Student: How can a small protein grip a site that combines an exposed strand edge with a helix face of both greasy and polar side chains? The target is a GNAT-family acetyltransferase from Chloroflexota, and the design is a 68-residue minibinder.

Target: MAEIELRIANMSDCPLLTKIDLDFDSEFVWTSQIMDELDSYSINLQKIKLPKTIHVPFQANNISALENMIKRKEVLIARFENQIVGFSRIETDETENQFIIKTGGVKPEYRKKGIGTAILTGVQEMAQQNHISRLVFTLQAKNDPAIHFLMNRGFKFCGYQEFYFSNFEIALFYAKNIR

Starting binder: MKKKKKITFEIKINGKKVYYVYRYSDEEDPDKKLEYYYEEAFDENDKLLFKLEWFKDNDNERIIIKIF

Modelled complex:
């Protein structure tokens, strides 16, 4: 049994959050190919196995960006055994009535303990209590572990965007309706 | 007041589908600052999947989750 606390971050959490390492390893990457035709576009998204496992470093937010997110109440932290072990950034799109989950994860040494499941369960409860109708995760194309985690929990692919991240990598979007 | 609500939906917890949920909550009181409820979620064989407490004190939302 794992007991996890989820709460909205406050400014006192900021020093620890700037140092959280959410690195992951991946053997796969999703690629895109767009083919333009006269009256159509075709998009092929393909998962490719890499020749060897790559290490994907977590790009820590600068302190100013993190402070702004905390002031907007956009950061949900997960605590386990009296430590911050992960977090999730949640933006509310009031117009489309959805939570957009952009960044997050669990520290490597705390994975496989149910914390990712707890974060997702808690986000779903927050969505229900705030009358949000849909969750949308924004994932790096290299984040195969997160894609499988979400697919196993009822999320479905719903889109992608070229040049989405600051390093110009594609984003994959996975969504689940809350009802 | 405690309310039992049976819900069947396509949610999986540790690879197990949630089949129904009991929710227990205080009576609604517009003058209260603290909001609270408690949930237990079960699979189709009545096995407990998680317990959840939800708290909101003004703008401070907090959730405690136990996964089995």
């Amino acid at each position: 049994m794992a007991e996890i606390e989820l709460r909205i971050a406050n400014m006192s959490d900021c020093p620890l959050l700037t140092k959280i390492d959410l690195d992951f390893d991946s053997e796969f990457v999703w690629t895109s190919q767009i083919m333009d035709e006269l009256d159509s576009y075709s998009i092929n998204l393909q998962k490719i196995k890499l020749p060897k496992t790559i290490h994907v470093p977590f790009q820590a937010n600068n302190i100013s960006a993190l402070e702004n997110m905390i002031k907007r109440k956009e950061v949900l932290i997960a605590r386990f055994e009296n430590q911050i072990v992960g977090f999730s950034r949640i933006e509310t799109d009031e117009t489309e009535n959805q939570f957009i989950i952009k960044t997050g994860g669990v520290k490597p040494e705390y994975r496989k303990k149910g914390i990712g499941t707890a974060i997702l369960t808690g986000v779903q409860e927050m969505a229900q209590q705030n009358h949000i109708s849909r969750l949308v995760f924004t994932l790096q194309a290299k984040n195969d572990p997160a894609i499988h985690f979400l697919m196993n929990r009822g999320f479905k692919f719903c889109g992608y965007q070229e040049f989405y991240f600051s390093n110009f990598e594609i984003a994959l979007f996975y969504a689940k309706n809350i009802r | 007041m405690k309310k039992k609500k049976k819900i069947t939906f396509e949610i999986k917890i540790n690879g197990k589908k949630v089949y129904y949920v009991y929710r227990y909550s205080d009576e609604e009181d517009p003058d209260k600052k603290l909001e609270y409820y408690y949930e237990e979620a079960f699979d189709e064989n009545d096995k407990l999947l998680f317990k959840l407490e939800w708290f909101k004190d003004n703008d401070n939302e907090r959730i405690i989750i136990k996964i089995f």

Tutor: It must replace the hydrogen bonds of the water it displaces. Here the binder's fifth strand pairs with the backbone of target Ala2, Ile4 and Leu6, while its sheet covers the target helix bearing Thr121, Glu125 and Gln129. All structures and binding effects here are computed, not measured.

Student: What does tryptophan 54 to tyrosine do on the fourth strand?

Tutor: It is expected to help, and becomes the running best. Either ring rests against target Gln129. Nearby, binder Tyr37 now leans on target Glu125, while binder Lys12 and Leu34 gain backbone hydrogen bonds to target Thr117 and Gln129, though the fifth strand loses some packing. The smaller ring may let the sheet settle differently.

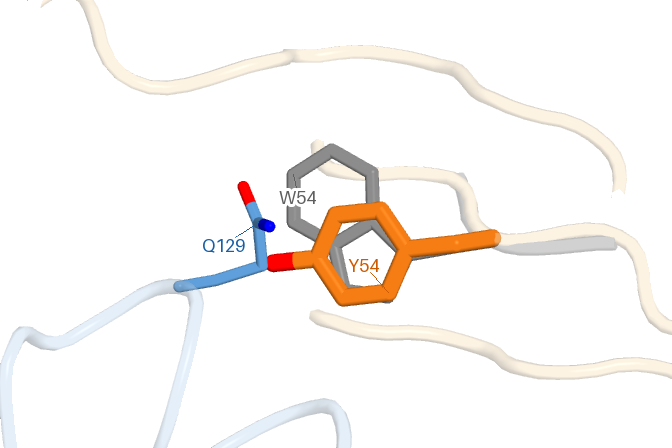
Tryptophan 54 to tyrosine beside target Gln129, with the old side chain gray, the new one orange and the target blue. Each close-up shows one of several predicted models, with close polar atoms joined by dashes; some don't hold up in repeat predictions, and the text doesn't count them.

Student: And tyrosine 54 to alanine, aspartate 59 to glutamine and isoleucine 65 to valine together?

Tutor: A large predicted loss, with no reliable placement of the binder. Previously, binder Tyr54 met target Gln129, binder Ile65 met target Ala118, and the binder's loop residue Asp59 grazed target Lys73. Shrinking two packing side chains may leave gaps, but this step cannot assign blame.

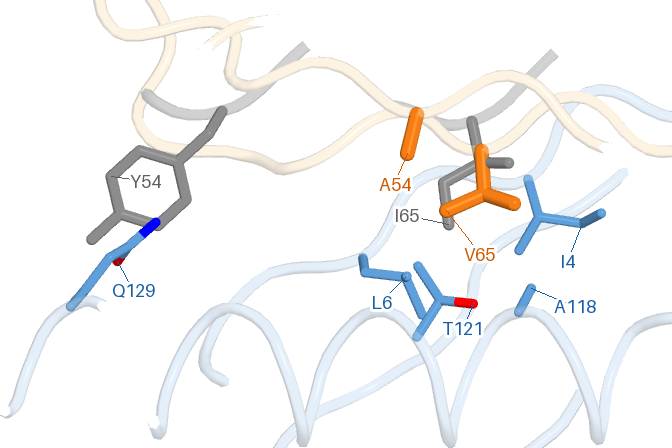
Isoleucine 65 to valine and tyrosine 54 to alanine, with target Ile4, Ala118, Thr121 and Gln129.

Student: What about arginine 23 to alanine on the second strand?

Tutor: That is expected to hurt badly. The arginine makes a salt bridge with target Glu125 and a hydrogen bond to target Gln128. Alanine can offer neither, which may be why the binding position becomes uncertain.

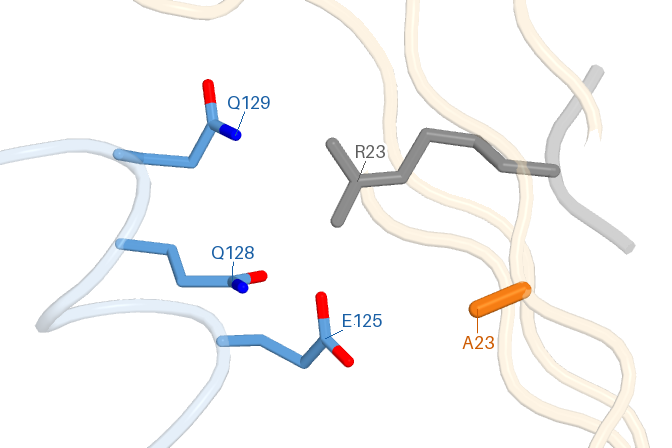
Arginine 23 to alanine, with target Glu125, Gln128 and Gln129.

Student: Tyrosine 37 to arginine, with glutamate 61 to asparagine?

Tutor: The predicted loss is large, and no convincing complex emerges. Binder Tyr37, on the third strand, lies against target Glu125 and Gln129 and hydrogen-bonds to the former. Binder Glu61, on the fifth, reaches target Met126 and Asn130. A flexible arginine may replace the flat ring poorly, or asparagine may be too short.

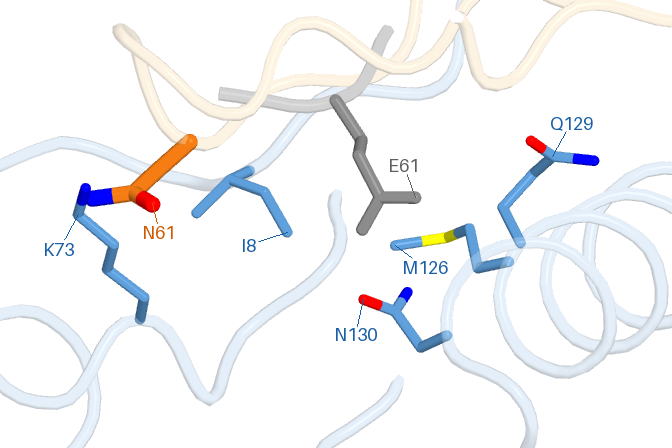
Glutamate 61 to asparagine, with target Met126, Gln129 and Asn130.

Student: How do leucine 34 to isoleucine, tyrosine 37 to alanine and isoleucine 67 to glutamine fare?

Tutor: They are expected to hurt severely, leaving the binder without a dependable fit. Alanine removes the ring and hydroxyl of binder Tyr37. Glutamine puts a polar group where binder Ile67 covers target Gly114, and isoleucine adds branching near the binder loop's backbone bond to target Gln129. Any of these could contribute.

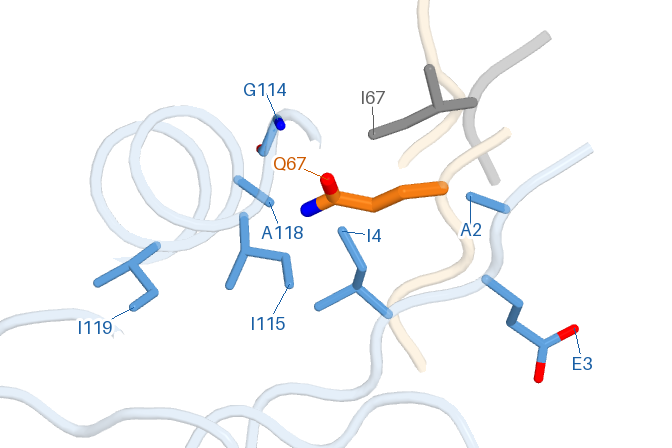
Isoleucine 67 to glutamine, with target Ala2, Ile4, Gly114 and Ala118.

Student: And tyrosine 54 to alanine alone?

Tutor: Essentially no predicted change, so tyrosine stays. Its contact with target Gln129 disappears and binder Glu61 loses its hold, but binder Lys12 reaches target Asn152 and Arg153, and binder Ile65 regains target Thr121. The ring seems dispensable, so the earlier loss involving this edit probably reflects its companions or the combination.

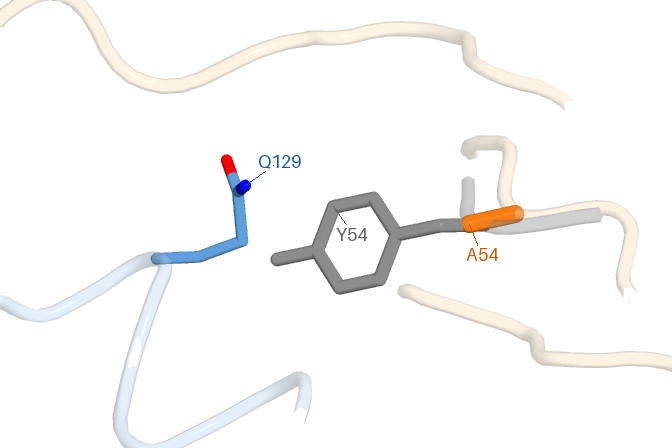
Tyrosine 54 to alanine beside target Gln129.

Student: What follows from aspartate 31 to glutamate and isoleucine 63 to leucine?

Tutor: A large predicted loss, with no trustworthy bound arrangement. Binder Asp31, in a loop, only brushes target His131. Binder Ile63 pairs with the backbone of target Leu6 and fits against target Leu6, Gly122 and Met126, making it the likelier cause. Leucine is similarly greasy, but branches differently and favors strands less.

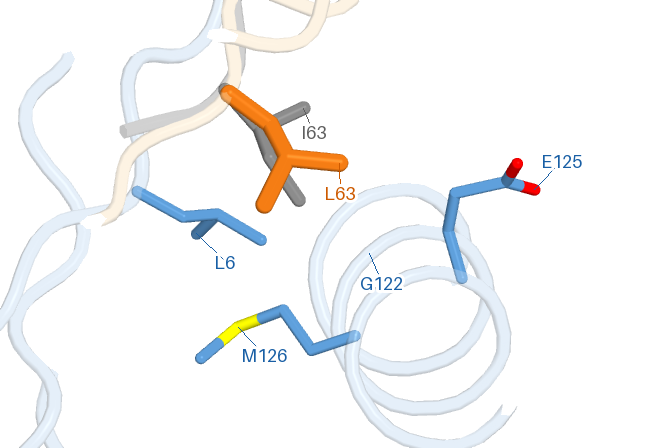
Isoleucine 63 to leucine, with target Leu6, Gly122 and Met126.

Student: Glutamate 61 to serine?

Tutor: This edit is expected to hurt. Glutamate lies along target Met126 and hydrogen-bonds to target Asn130, whereas serine only skims the surface. Reach seems to matter here.

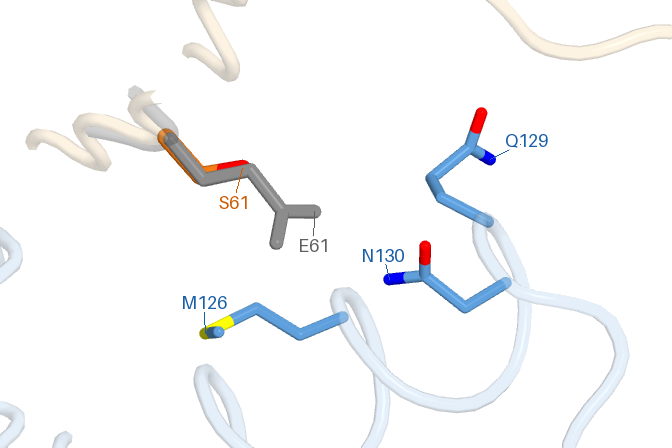
Glutamate 61 to serine, with target Met126, Gln129 and Asn130.

Student: What about glutamate 10 to arginine with glutamate 39 to threonine?

Tutor: Together they give a predicted loss. Arginine on the first strand finds no lasting partner. Threonine on the third removes a negative charge near target Glu125 but makes no steady contact itself, and binder Tyr37 stops packing against that glutamate. Relieving repulsion is apparently not enough in this pairing.

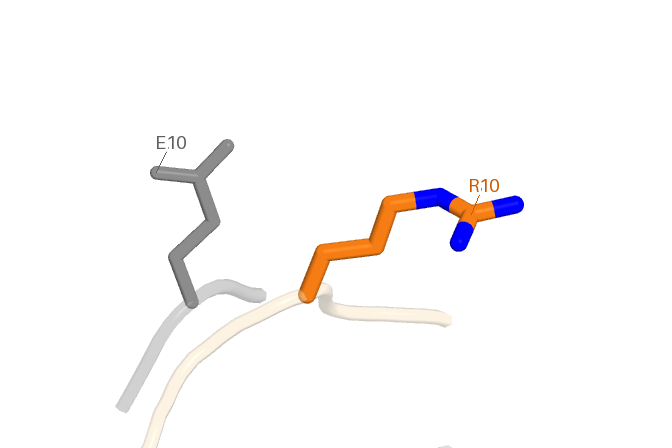
Glutamate 10 to arginine, with no target residue close enough to draw.

Student: Lysine 12 to tyrosine, asparagine 58 to aspartate and aspartate 59 to tyrosine?

Tutor: These are expected to hurt. Binder positions 58 and 59, in a loop, still make little or no contact. On the first strand, binder positions 12 and 13 both let go of target Thr117. New hydrogen bonds elsewhere, to target Gln129 and Asn130, seem not to compensate.

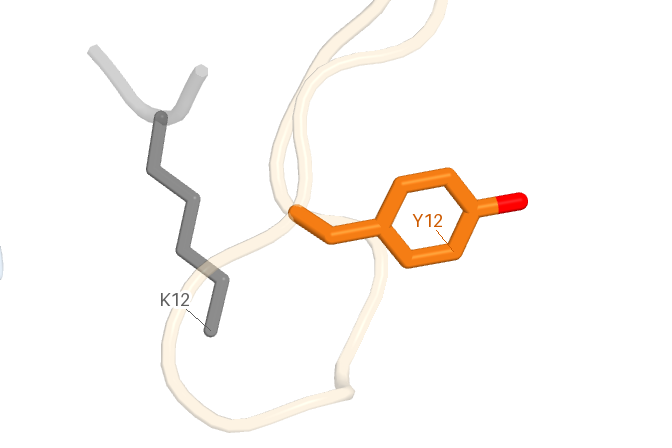
Lysine 12 to tyrosine, with no target residue in drawing range.

Student: How about glutamate 39 to leucine and isoleucine 65 to phenylalanine?

Tutor: A predicted gain, and both enter the running best. Leucine rests against target Glu125, replacing a like charge with packing. Phenylalanine keeps the backbone bond to target Ile4 and spreads across target Ile4, Thr117, Ala118 and Thr121, where isoleucine covered only Ala118. The credit cannot be divided. Elsewhere, binder Asn14 pairs with the backbone of target Asn152, the first strand releases target Thr117, and binder Tyr22 hydrogen-bonds to target Glu125 as binder Arg23 loses its salt bridge.

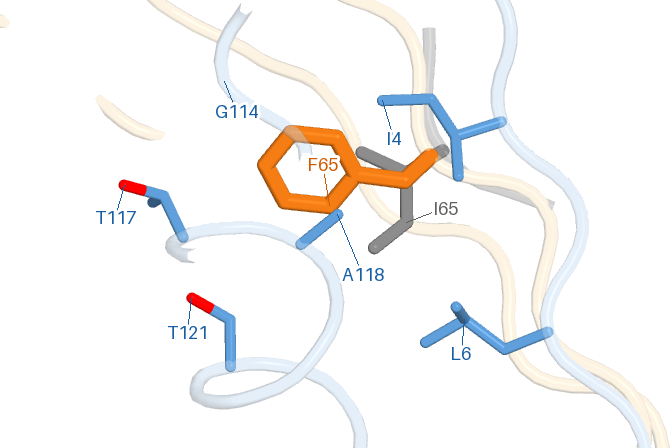
Isoleucine 65 to phenylalanine, with target Ile4, Thr117, Ala118 and Thr121.

Student: Isoleucine 11 to glutamate, on the first strand?

Tutor: It is expected to help and is carried forward. Isoleucine has no stable partner, while glutamate forms a salt bridge with target Lys176. That added charge pair is the likely reason.

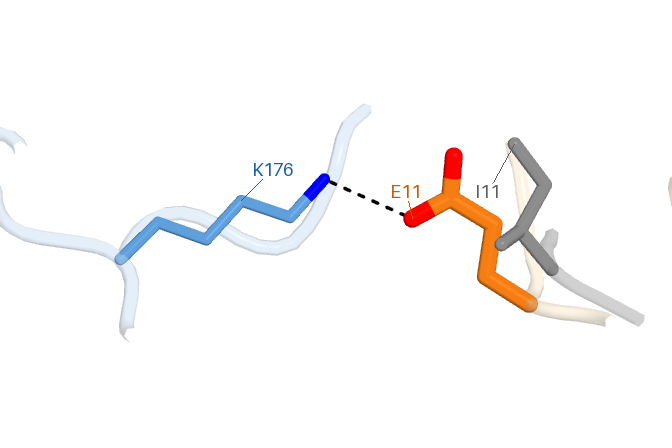
Isoleucine 11 to glutamate beside target Lys176.

Student: And tyrosine 22 to lysine with isoleucine 63 to asparagine?

Tutor: This step brings a large predicted loss. Lysine, on the second strand, forms a salt bridge with target Glu125. But asparagine loses the backbone bond to target Leu6 and the surrounding packing, and binder Glu61 loses its contacts too. A polar amide probably suits that greasy patch poorly.

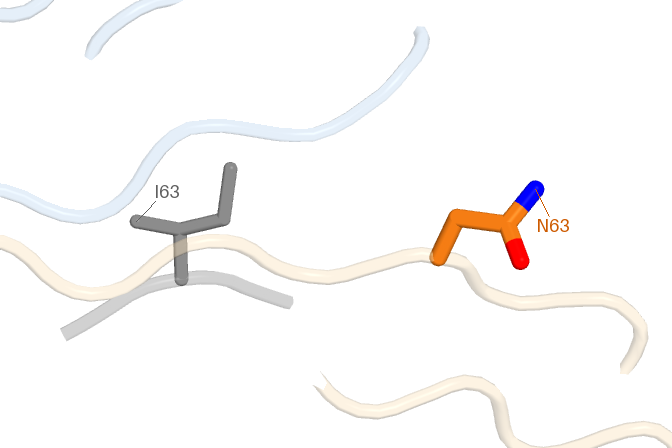
Isoleucine 63 to asparagine, with no target residue near enough to show.

Student: What do asparagine 14 to aspartate, tyrosine 22 to arginine and glutamate 40 to lysine do?

Tutor: They are expected to help, and all join the running best. Aspartate preserves the loop's contacts with target Asn152, and position 40, on the binder's third strand, has no steady contact either way. Arginine trades tyrosine's hydrogen bond and packing for a salt bridge with target Glu125, a plausible cause that this step does not isolate.

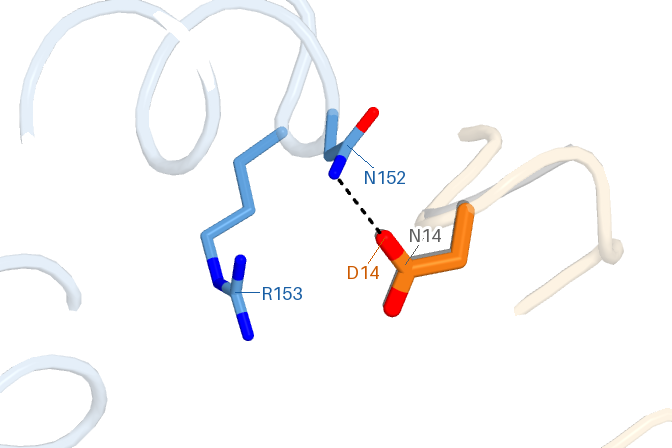
Asparagine 14 to aspartate, with target Asn152 and Arg153.

Student: Lysine 12 to isoleucine?

Tutor: The predicted effect is neutral, so lysine stays. Both side chains merely graze target Asn152 and Arg153. Binder Asp14 gains a salt bridge with that arginine, without evident benefit.

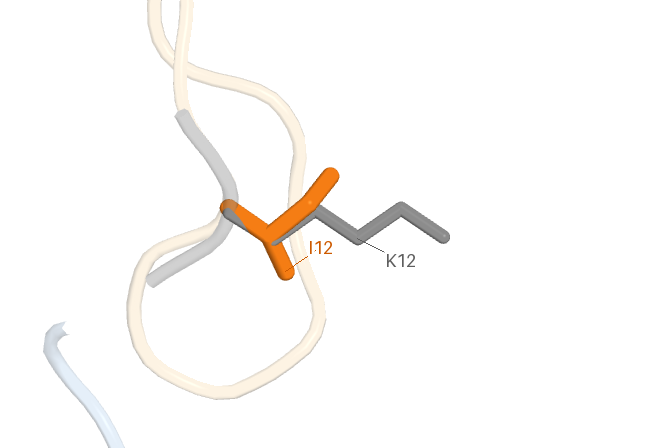
Lysine 12 to isoleucine, with no target residue close enough to appear.

Student: Which design comes out best overall?

Tutor: The one carrying Glu11, Asp14, Arg22, Leu39, Lys40, Tyr54 and Phe65. It shows a large predicted gain over the start, with a confidently modelled interface.

Final binder: MKKKKKITFEEKIDGKKVYYVRRYSDEEDPDKKLEYYYLKAFDENDKLLFKLEYFKDNDNERIIFKIF

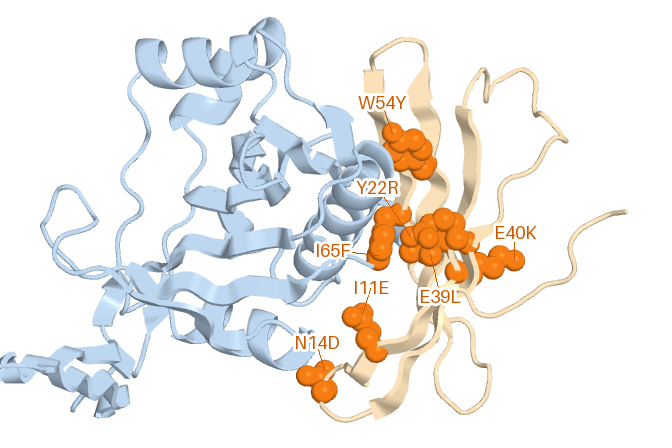
The final complex, with the target pale blue, the binder pale orange and the changed side chains as orange spheres.

Student: So what does this target want from a binder?

Tutor: The predictions favor a strand paired with target Ala2, Ile4 and Leu6, with hydrophobic side chains reaching toward the helix: isoleucine at binder position 63 and phenylalanine at 65. Around target Glu125 they favor packing and polar partners, supplied by binder Leu39, Tyr37 and Arg22, although much of this evidence comes from combined edits. At the edges, they favor binder Glu11 facing target Lys176, the long binder Glu61 reaching target Met126 and Asn130, and a loop backbone paired with target Asn152. Binder position 54 accepts tyrosine or alanine.

They argue against shortening binder position 61 or removing a positive partner of target Glu125 without a replacement. Less directly, they warn against losing the ring at binder position 37, or changing the shape or polarity of binder Ile63.